The binder covers a mixed surface of helices, strands and loops on a type II secretion system protein E domain-containing protein from Chloroflexi bacterium RBG_13_56_8b. Methionine, isoleucine, leucine and phenylalanine side chains lie here among arginines and accessible backbone groups.

Target sequence: MVRRICPDCSHLIEAPVVEQIAYEKETGEKKTEFIYGTGCKSCAYTGYRGRIGIFEILTMSDTIRMMIANRVSSTEIRMQALKEGMVTMMNDGMRKVKGGITTPSEVLRNAYSTG

Starting binder, a 94-residue miniprotein: GKHSITLDQLAIVFSLHLGNFEDEFDEDDRKDWFKDKLDVDSDDADITQSDAEKLFKEFLDEHKEFFGDEDEIAKLMANFKSNMQDLFGFDFFN

Predicted structure:
């Protein structure tokens, strides 16, 4: 889960360079400014209110169908799907950043929190 | 198709579609939820394509606040339905 930007204190702000680079790596788009919550009373000054999931878009292949049939672990199936070009959680998260739903820092922190 | 899957396979399929939401539910909680919704007492239940799609829709509806707006929920459901059609329609060349 990633936190949603608080709608009551959201502003377009120049992002740290590491977040700009991570966004460009995932989307192919150069973008220097992103929507952030600056903090207000309604979000307890965190800049965030609520949560949303980030997801992977699975495409079934013959290999993945056989792995499911053989009850291979979801971790191993996910690794195979990544080899086959599945849309990653990082990519889905950055799409939500483009839509002003969450921040690049939330995606970077949460896309690697499995484990 | 005429194929069915097990509860274990359904739990794997849900895990593949839930992204980082699965950090909020473990595998045992998911299987217990399936048994409750299907009113079954064992892991031996045969899950049809219609059952899998209905269960996924119910799961999204019960947790709407975590799955985004109606457009995002529709994308998740469409991806799941497409994948279930591929999974249950798979013919092992018989």
């Amino acid at each position: 889960m990633v936190r949603r930007i608080c709608p009551d204190c959201s502003h377009l702000i120049e992002a740290p360079v590491v977040e700009q680079i991570a966004y460009e790596k995932e989307t192919g788009e150069k973008k220097t400014e992103f929507i952030y919550g600056t903090g207000c009373k309604s979000c307890a000054y965190t800049g965030y209110r609520g949560r949303i999931g980030i997801f992977e878009i699975l495409t079934m292949s013959d290999t993945i169908r056989m792995m499911i049939a053989n009850r291979v672990s979801s971790t191993e199936i996910r690794m195979q799907a990544l080899k086959e070009g599945m849309v990653t959680m990082m990519n889905d998260g950055m799409r939500k950043v483009k839509g002003g739903i969450t921040t690049p820092s939330e995606v970077l922190r949460n896309a690697y929190s499995t484990g | 198709g005429k194929h069915s899957i097990t509860l274990d396979q359904l739990a794997i399929v849900f895990s593949l579609h839930l992204g980082n939401f699965e950090d909020e539910f473990d595998e045992d909680d998911r299987k217990d939820w399936f048994k409750d919704k299907l009113d079954v007492d064992s892991d031996d239940a045969d899950i049809t394509q219609s059952d899998a799609e209905k269960l996924f829709k119910e799961f999204l509806d019960e947790h709407k606040e975590f799955f985004g707006d109606e457009d995002e929920i529709a994308k998740l459901m469409a991806n799941f339905k497409s994948n279930m059609q591929d999974l249950f329609g798979f013919d092992f060349f018989n």

The complexes described are computer models, so every binding outcome is a prediction and none is a measurement.

At the outset, binder helix 1 lies against target Ile68, Arg71 and Ser74. Helices 2 and 4 meet the region around target Met1 and Gly53, and helix 5 runs past target Phe55, Met60 and Arg65. Each variant mutates the working design, the best binder so far, and is judged against it.

## Variant 1: helices 2 and 5

The first variant combines Asn20Tyr and Asp86Ile. Binder Asn20 hydrogen-bonds to the backbone of target Met1 and Ile54, while Asp86 rests on target Met60. The pair is computed to be neutral, and the starting design stays. Tyr20 exchanges the old bonds for new ones to the backbone of target Asn110 and Ala111, perhaps an even trade. Ile86 still touches Met60.

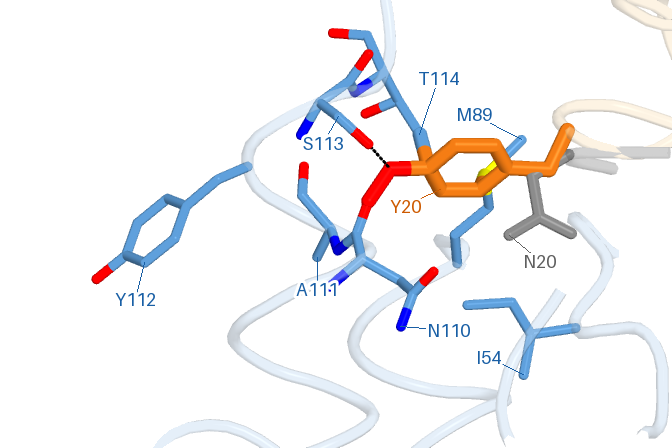
Asn20Tyr near target Ile54, Met89, Asn110 and Ala111, with the old side chain gray, the new one orange and the target blue. Here and below, any dashes link polar atoms that lie close in one sampled model; only those that persist from model to model count as bonds in the text.

## Variant 2: the loop before helix 1

Thr6Ser removes a methyl group from a residue that only grazes target Arg71. The computed effect is negligible, and the mutation is set aside. Ser6 hydrogen-bonds to Arg71, but such a bond may gain little if it merely replaces one to water.

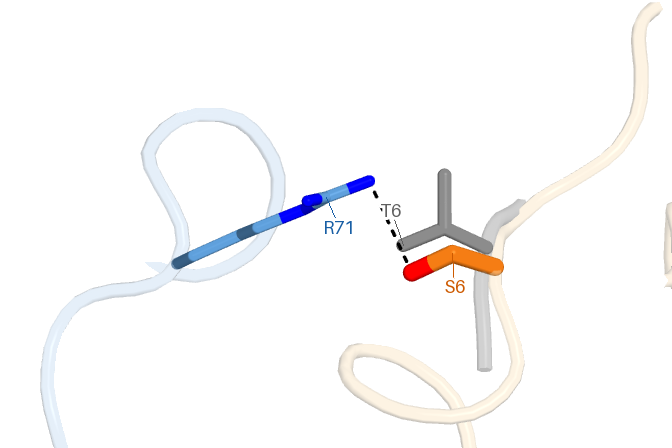
Thr6Ser beside target Arg71.

## Variant 3: helices 2 and 5

Phe21Leu alters a residue lying on target Met1, and Asp86Ser one lying on target Met60. Together they are computed to be strongly favorable, and both enter the working design. Leu21 reaches target Phe55 as well as Met1, while Ser86 adds a hydrogen bond to target Arg65. Binder Phe67 also gains a backbone bond to target Arg4. Branched leucine may fit this nonpolar patch better than a flat ring, though neither mutation is tested alone.

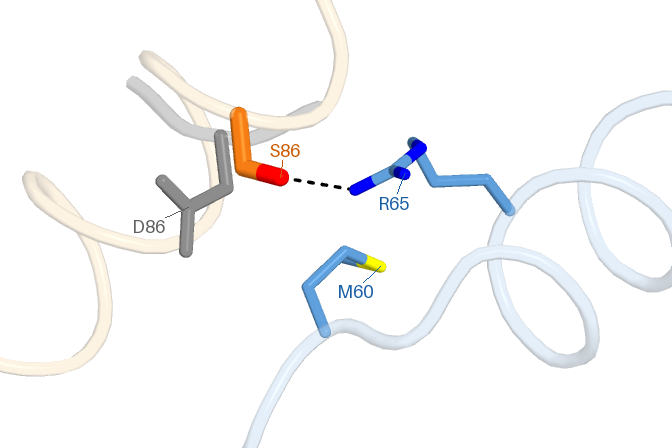
Asp86Ser with target Met60 and Arg65.

## Variant 4: the first loop and helix 5

Thr6Ser returns with Asp91Leu. Binder Thr6 brushes target Arg71, and Asp91 has no lasting contact. This combination is computed to be favorable, and both mutations are kept. Ser6 again bonds to Arg71, Leu91 settles on target Ala69, and binder Phe90 gains target Met66. Since Thr6Ser alone was neutral in the starting design, the extended nonpolar contact is the likelier explanation.

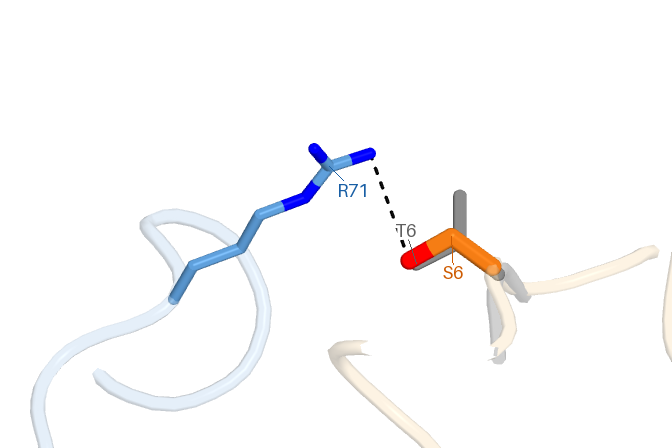
Thr6Ser and target Arg71.

## Variant 5: helices 2 and 5

Leu21Ala shortens the side chain on target Met1 and Phe55, while Leu87Tyr enlarges one on target Arg65 and Ile68. The result is computed to be strongly unfavorable, and both leucines stay. Ala21 hardly reaches its former partners. Tyr87 adds target Met60, but binder Ser86 loses it. Lost packing at 21, crowding at 87, or both could be responsible.

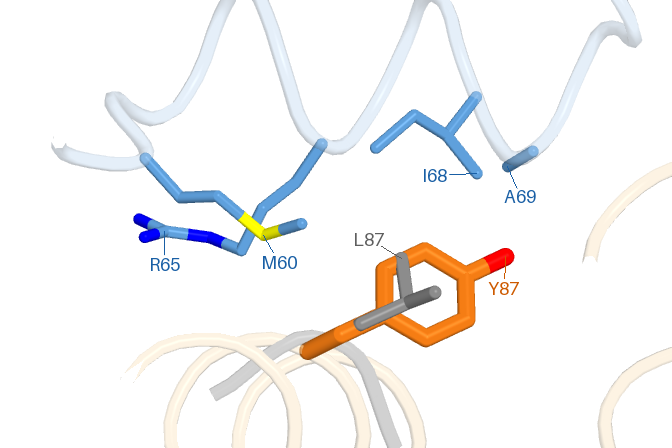
Leu87Tyr among target Met60, Arg65, Ile68 and Ala69.

## Variant 6: helices 1 and 4

Ile12Val comes with Phe66Ile. Binder Ile12 touches target Arg71 and Ser74, while Phe66 lies on target Met1 and shares a backbone hydrogen bond with target Gly53. Computed to be strongly unfavorable, the pair is dropped. Val12 no longer reaches Arg71, and the salt bridge from binder Asp8 to that arginine disappears. Ile66 loses the Gly53 bond, so the smaller side chains may loosen two separate regions.

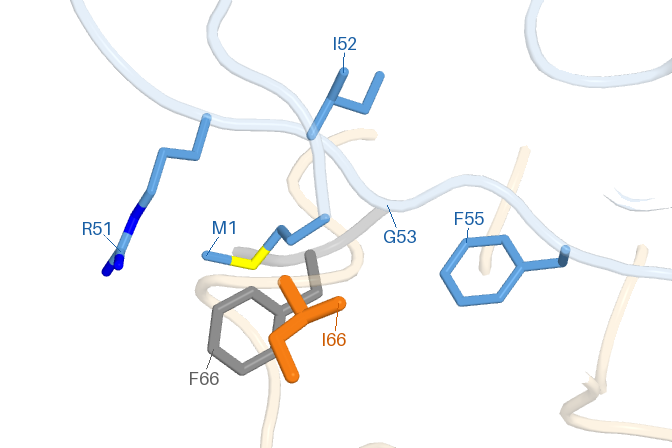
Phe66Ile near target Met1, Arg51, Gly53 and Phe55.

## Variant 7: helix 1

Ser15Gln and Leu16Met change neighbors. Binder Ser15 skims target Ser74, whereas Leu16 nestles among target Leu58, Ile68, Ser74, Ile77 and Arg78. The change is computed to be strongly unfavorable and is discarded. Gln15 adds no firm contact, and Met16 retains only Leu58 and Ile77. An unbranched chain may fill this hollow less completely than leucine.

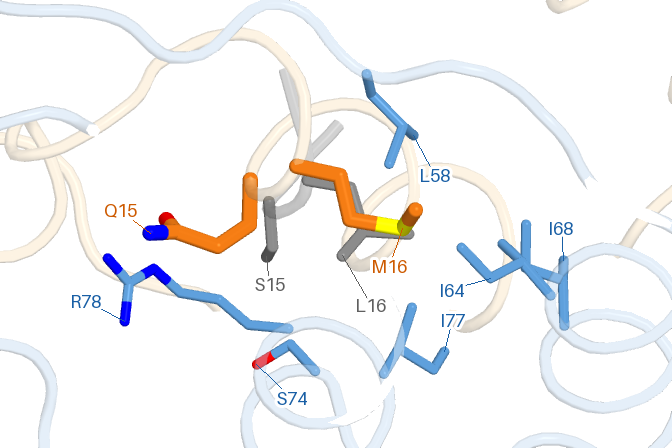
Leu16Met and Ser15Gln facing target Leu58, Ile68, Ser74, Ile77 and Arg78.

## Variant 8: helix 5

Ser86Gln lengthens a residue that touches target Met60 and hydrogen-bonds to target Arg65. On its own it is computed to be strongly unfavorable, so serine remains. Gln86 keeps both interactions, and the local contacts do not explain the result. The distant salt bridge between binder Asp8 and target Arg71 is lost, which may signal a shift in the binder's position.

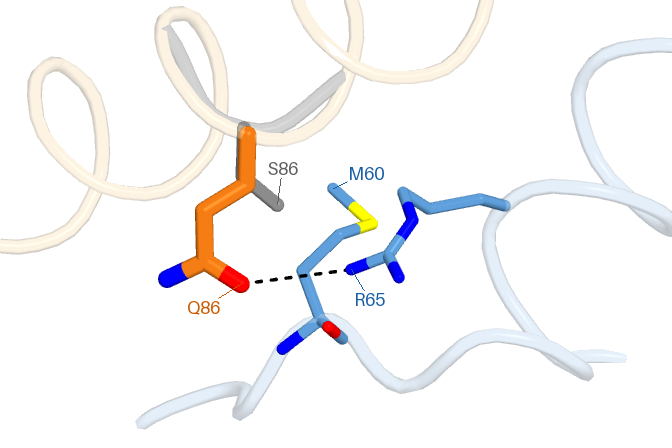
Ser86Gln between target Met60 and Arg65.

## Variant 9: helices 1 and 5

Ser15Ala is paired with Glu72Pro. Binder Ser15 is marginal to target Ser74. Glu72 lies on target Phe55 and forms salt bridges with target Arg95 and Lys96, despite the like charge of target Asp92 nearby. The variant is computed to be strongly unfavorable and goes no further. Ala15 remains marginal, while Pro72 holds no stable contact. The lost charge pairing is a plausible cause, and proline may also disturb the helix.

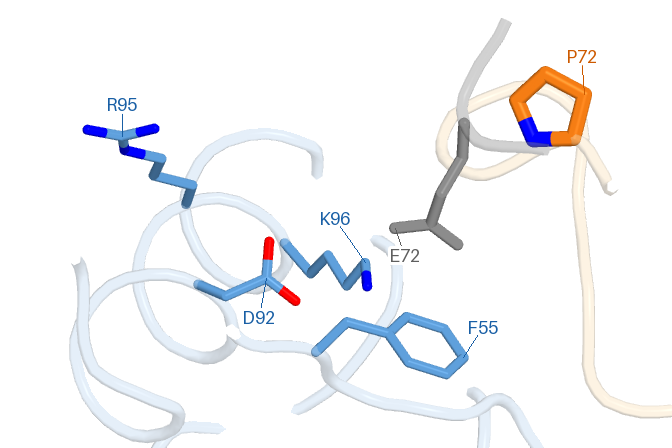
Glu72Pro near target Phe55, Asp92, Arg95 and Lys96.

## Variant 10: helices 1 and 2

Leu16Met and Leu21Met replace the leucines in the hollow by target Ile77 and on target Met1 and Phe55. The double mutation is computed to be unfavorable, leaving the working design unchanged. Met21 preserves its contacts, but Met16 again loses target Ser74 and Arg78. The repetition suggests that shape matters at 16 as well as hydrophobicity.

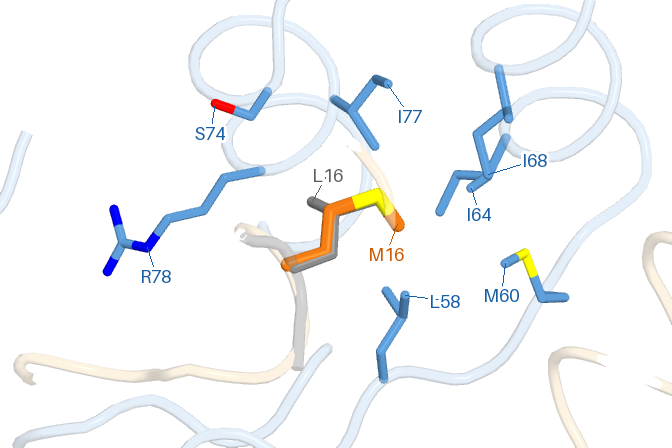
Leu16Met among target Leu58, Ile68, Ser74, Ile77 and Arg78.

## Variant 11: helices 4 and 5

Phe66Tyr adds a hydroxyl to the ring on target Met1, and Lys75Glu reverses the charge of a residue on target Ile57. These mutations are computed to be unfavorable and are not adopted. Tyr66 keeps Met1 and the backbone bond to target Gly53 while adding target Arg51, and Glu75 still touches Ile57. The contacts offer no clear reason for the decline.

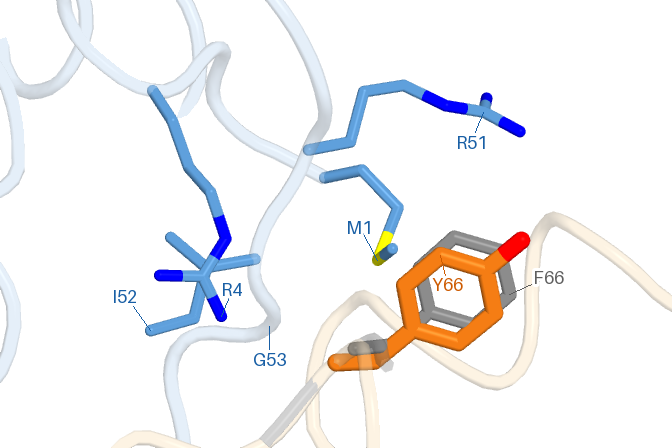
Phe66Tyr beside target Met1, Arg51 and Gly53.

## Variant 12: the first loop and helix 4

Ser6Arg replaces a hydrogen-bond partner of target Arg71, and Phe66Met replaces the ring on target Met1. The outcome is computed to be strongly unfavorable, and neither is kept. Arg6 brings its positive charge against Arg71, probably causing repulsion. Met66 retains the old contacts, but binder Asn20 loses its hold on target Ile54.

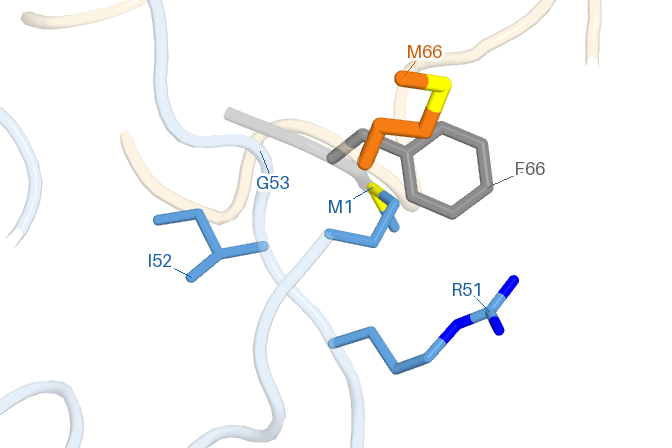
Phe66Met near target Met1, Arg51, Ile52 and Gly53.

## Variant 13: helix 1

His17Tyr enlarges a residue in slight contact with target Phe55 and Leu58. This single mutation is computed to be strongly unfavorable, so histidine stays. Tyr17 only brushes target Glu56. Meanwhile binder Leu16 loses target Ile68 and Ser74, and binder Asn20 loses a backbone bond to target Ile54. The larger ring appears to unseat its neighbors.

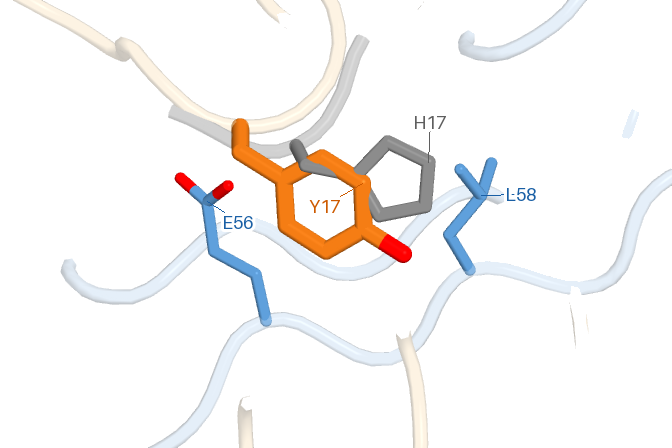
His17Tyr near target Glu56 and Leu58, with the old binder superimposed on the new pose.

## Variant 14: the loop after helix 4

Gly68Ala adds a methyl group where the binder passes lightly over target Ile52. It is computed to be favorable and joins the working design. Ala68 comes near target Arg4, Ile52, Lys96 and Ile101, though all these contacts are faint. Alanine may fill a small gap or stiffen the loop by restricting its backbone.

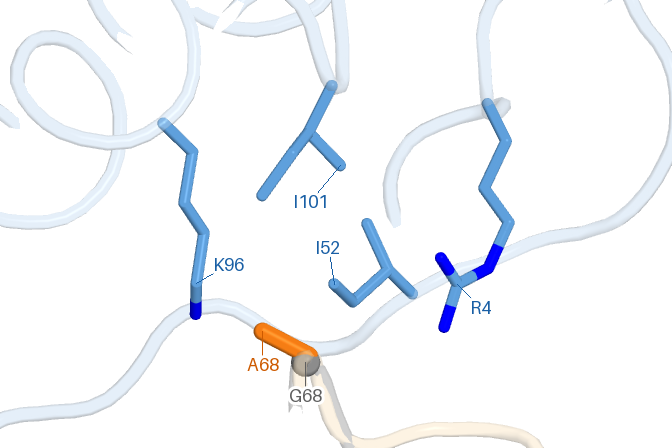
Gly68Ala amid target Arg4, Ile52, Lys96 and Ile101.

## Variant 15: helices 4 and 5

Phe66Tyr now accompanies Glu72Ala. Binder Phe66 contacts target Met1 and Gly53, while Glu72 touches target Phe55 and pairs with target Lys96. The combination is computed to be strongly unfavorable and is left behind. Tyr66 keeps its partners, but Ala72 has none, and binder Glu65 and Phe67 lose their backbone bonds to target Arg4. Alanine suits helices, so the decline with both alanine and proline hints that the glutamate side chain itself matters.

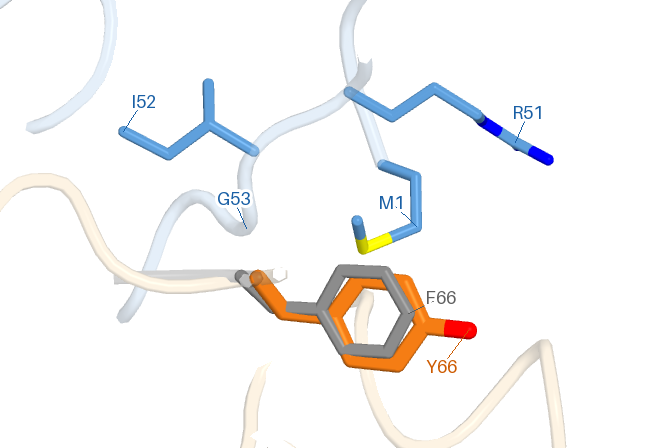
Phe66Tyr with target Met1, Arg51, Ile52 and Gly53.

## Variant 16: the first loop and helix 5

Ser6Thr and Ser86Asp restore two starting residues. Binder Ser6 now only grazes target Arg71, and Ser86 contacts target Met60 and Arg65. The reversal is computed to make little difference, and the serines stay. Thr6 leans on Arg71, while Asp86 forms a salt bridge with Arg65. This tolerance suggests, without proving, that Phe21Leu and Asp91Leu supplied the gains in variants 3 and 4.

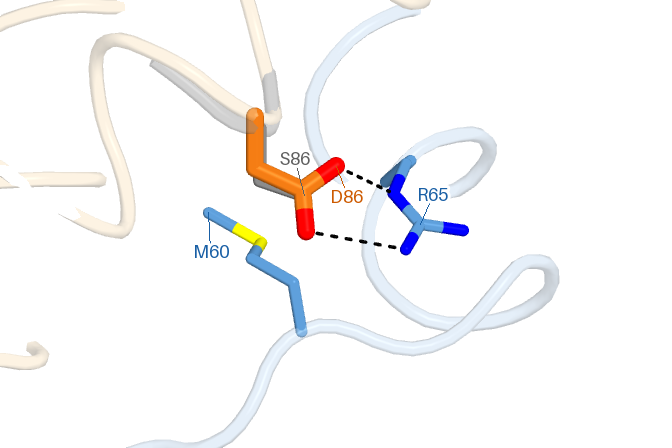
Ser86Asp next to target Met60 and Arg65.

## Variant 17: helices 4 and 5

Phe66Trp enlarges the ring on target Met1, and Ser86Gln lengthens the side chain at target Met60 and Arg65. The pair is computed to be unfavorable and is not retained. Both residues preserve their contacts, which leaves the result unexplained. Glutamine alone was unfavorable in an earlier working design, so tryptophan need not be the cause.

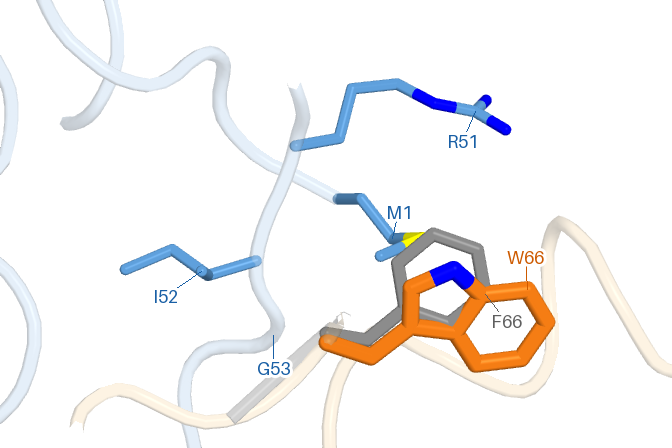
Phe66Trp near target Met1, Arg51, Ile52 and Gly53.

## What the target asks of a binder

The best design is variant 14, carrying Thr6Ser, Phe21Leu, Gly68Ala, Asp86Ser and Asp91Leu. It is computed to be strongly favorable relative to the start, with a confidently modeled interface.

Final binder: GKHSISLDQLAIVFSLHLGNLEDEFDEDDRKDWFKDKLDVDSDDADITQSDAEKLFKEFLDEHKEFFADEDEIAKLMANFKSNMQSLFGFLFFN

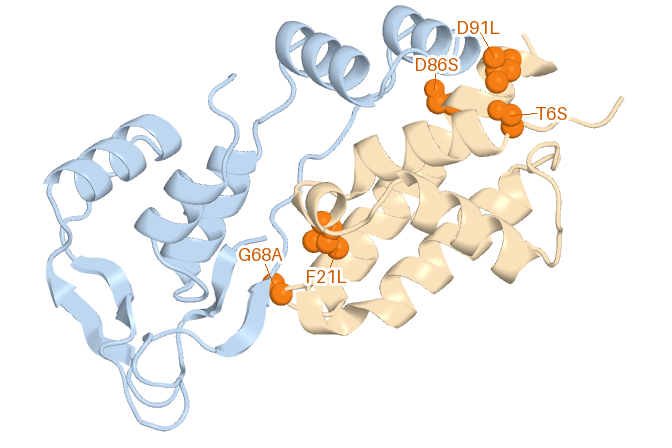
The final complex, with the target pale blue, the binder pale orange and the mutated side chains as orange spheres.

The predictions favor closely fitted nonpolar side chains: binder Leu16 in the hollow by target Leu58 and Ile77, Leu21 on target Met1 and Phe55, and Ile12, Leu87 and Phe90 along the stretch from target Arg65 to Ser74. Leucine appears useful at 91, although its contact with target Ala69 is not consistent, and alanine is preferred to glycine at 68. Every variant replacing Phe66 fares worse, though each carries a second mutation.

The favored polar framework pairs binder Asp8, Glu24 and Glu72 with target Arg71, Arg51 and Lys96, respectively. Binder Asn20, Asn79 and Asn83 bond to the target backbone at Ile54 and Leu58. Serine or threonine serves at 6, and serine or aspartate at 86.

The models argue against tyrosine at 17 and glutamine at 86, each tested alone. Evidence from paired mutations also discourages methionine at 16, alanine at 21, a positive charge facing target Arg71, and removal of binder Glu72.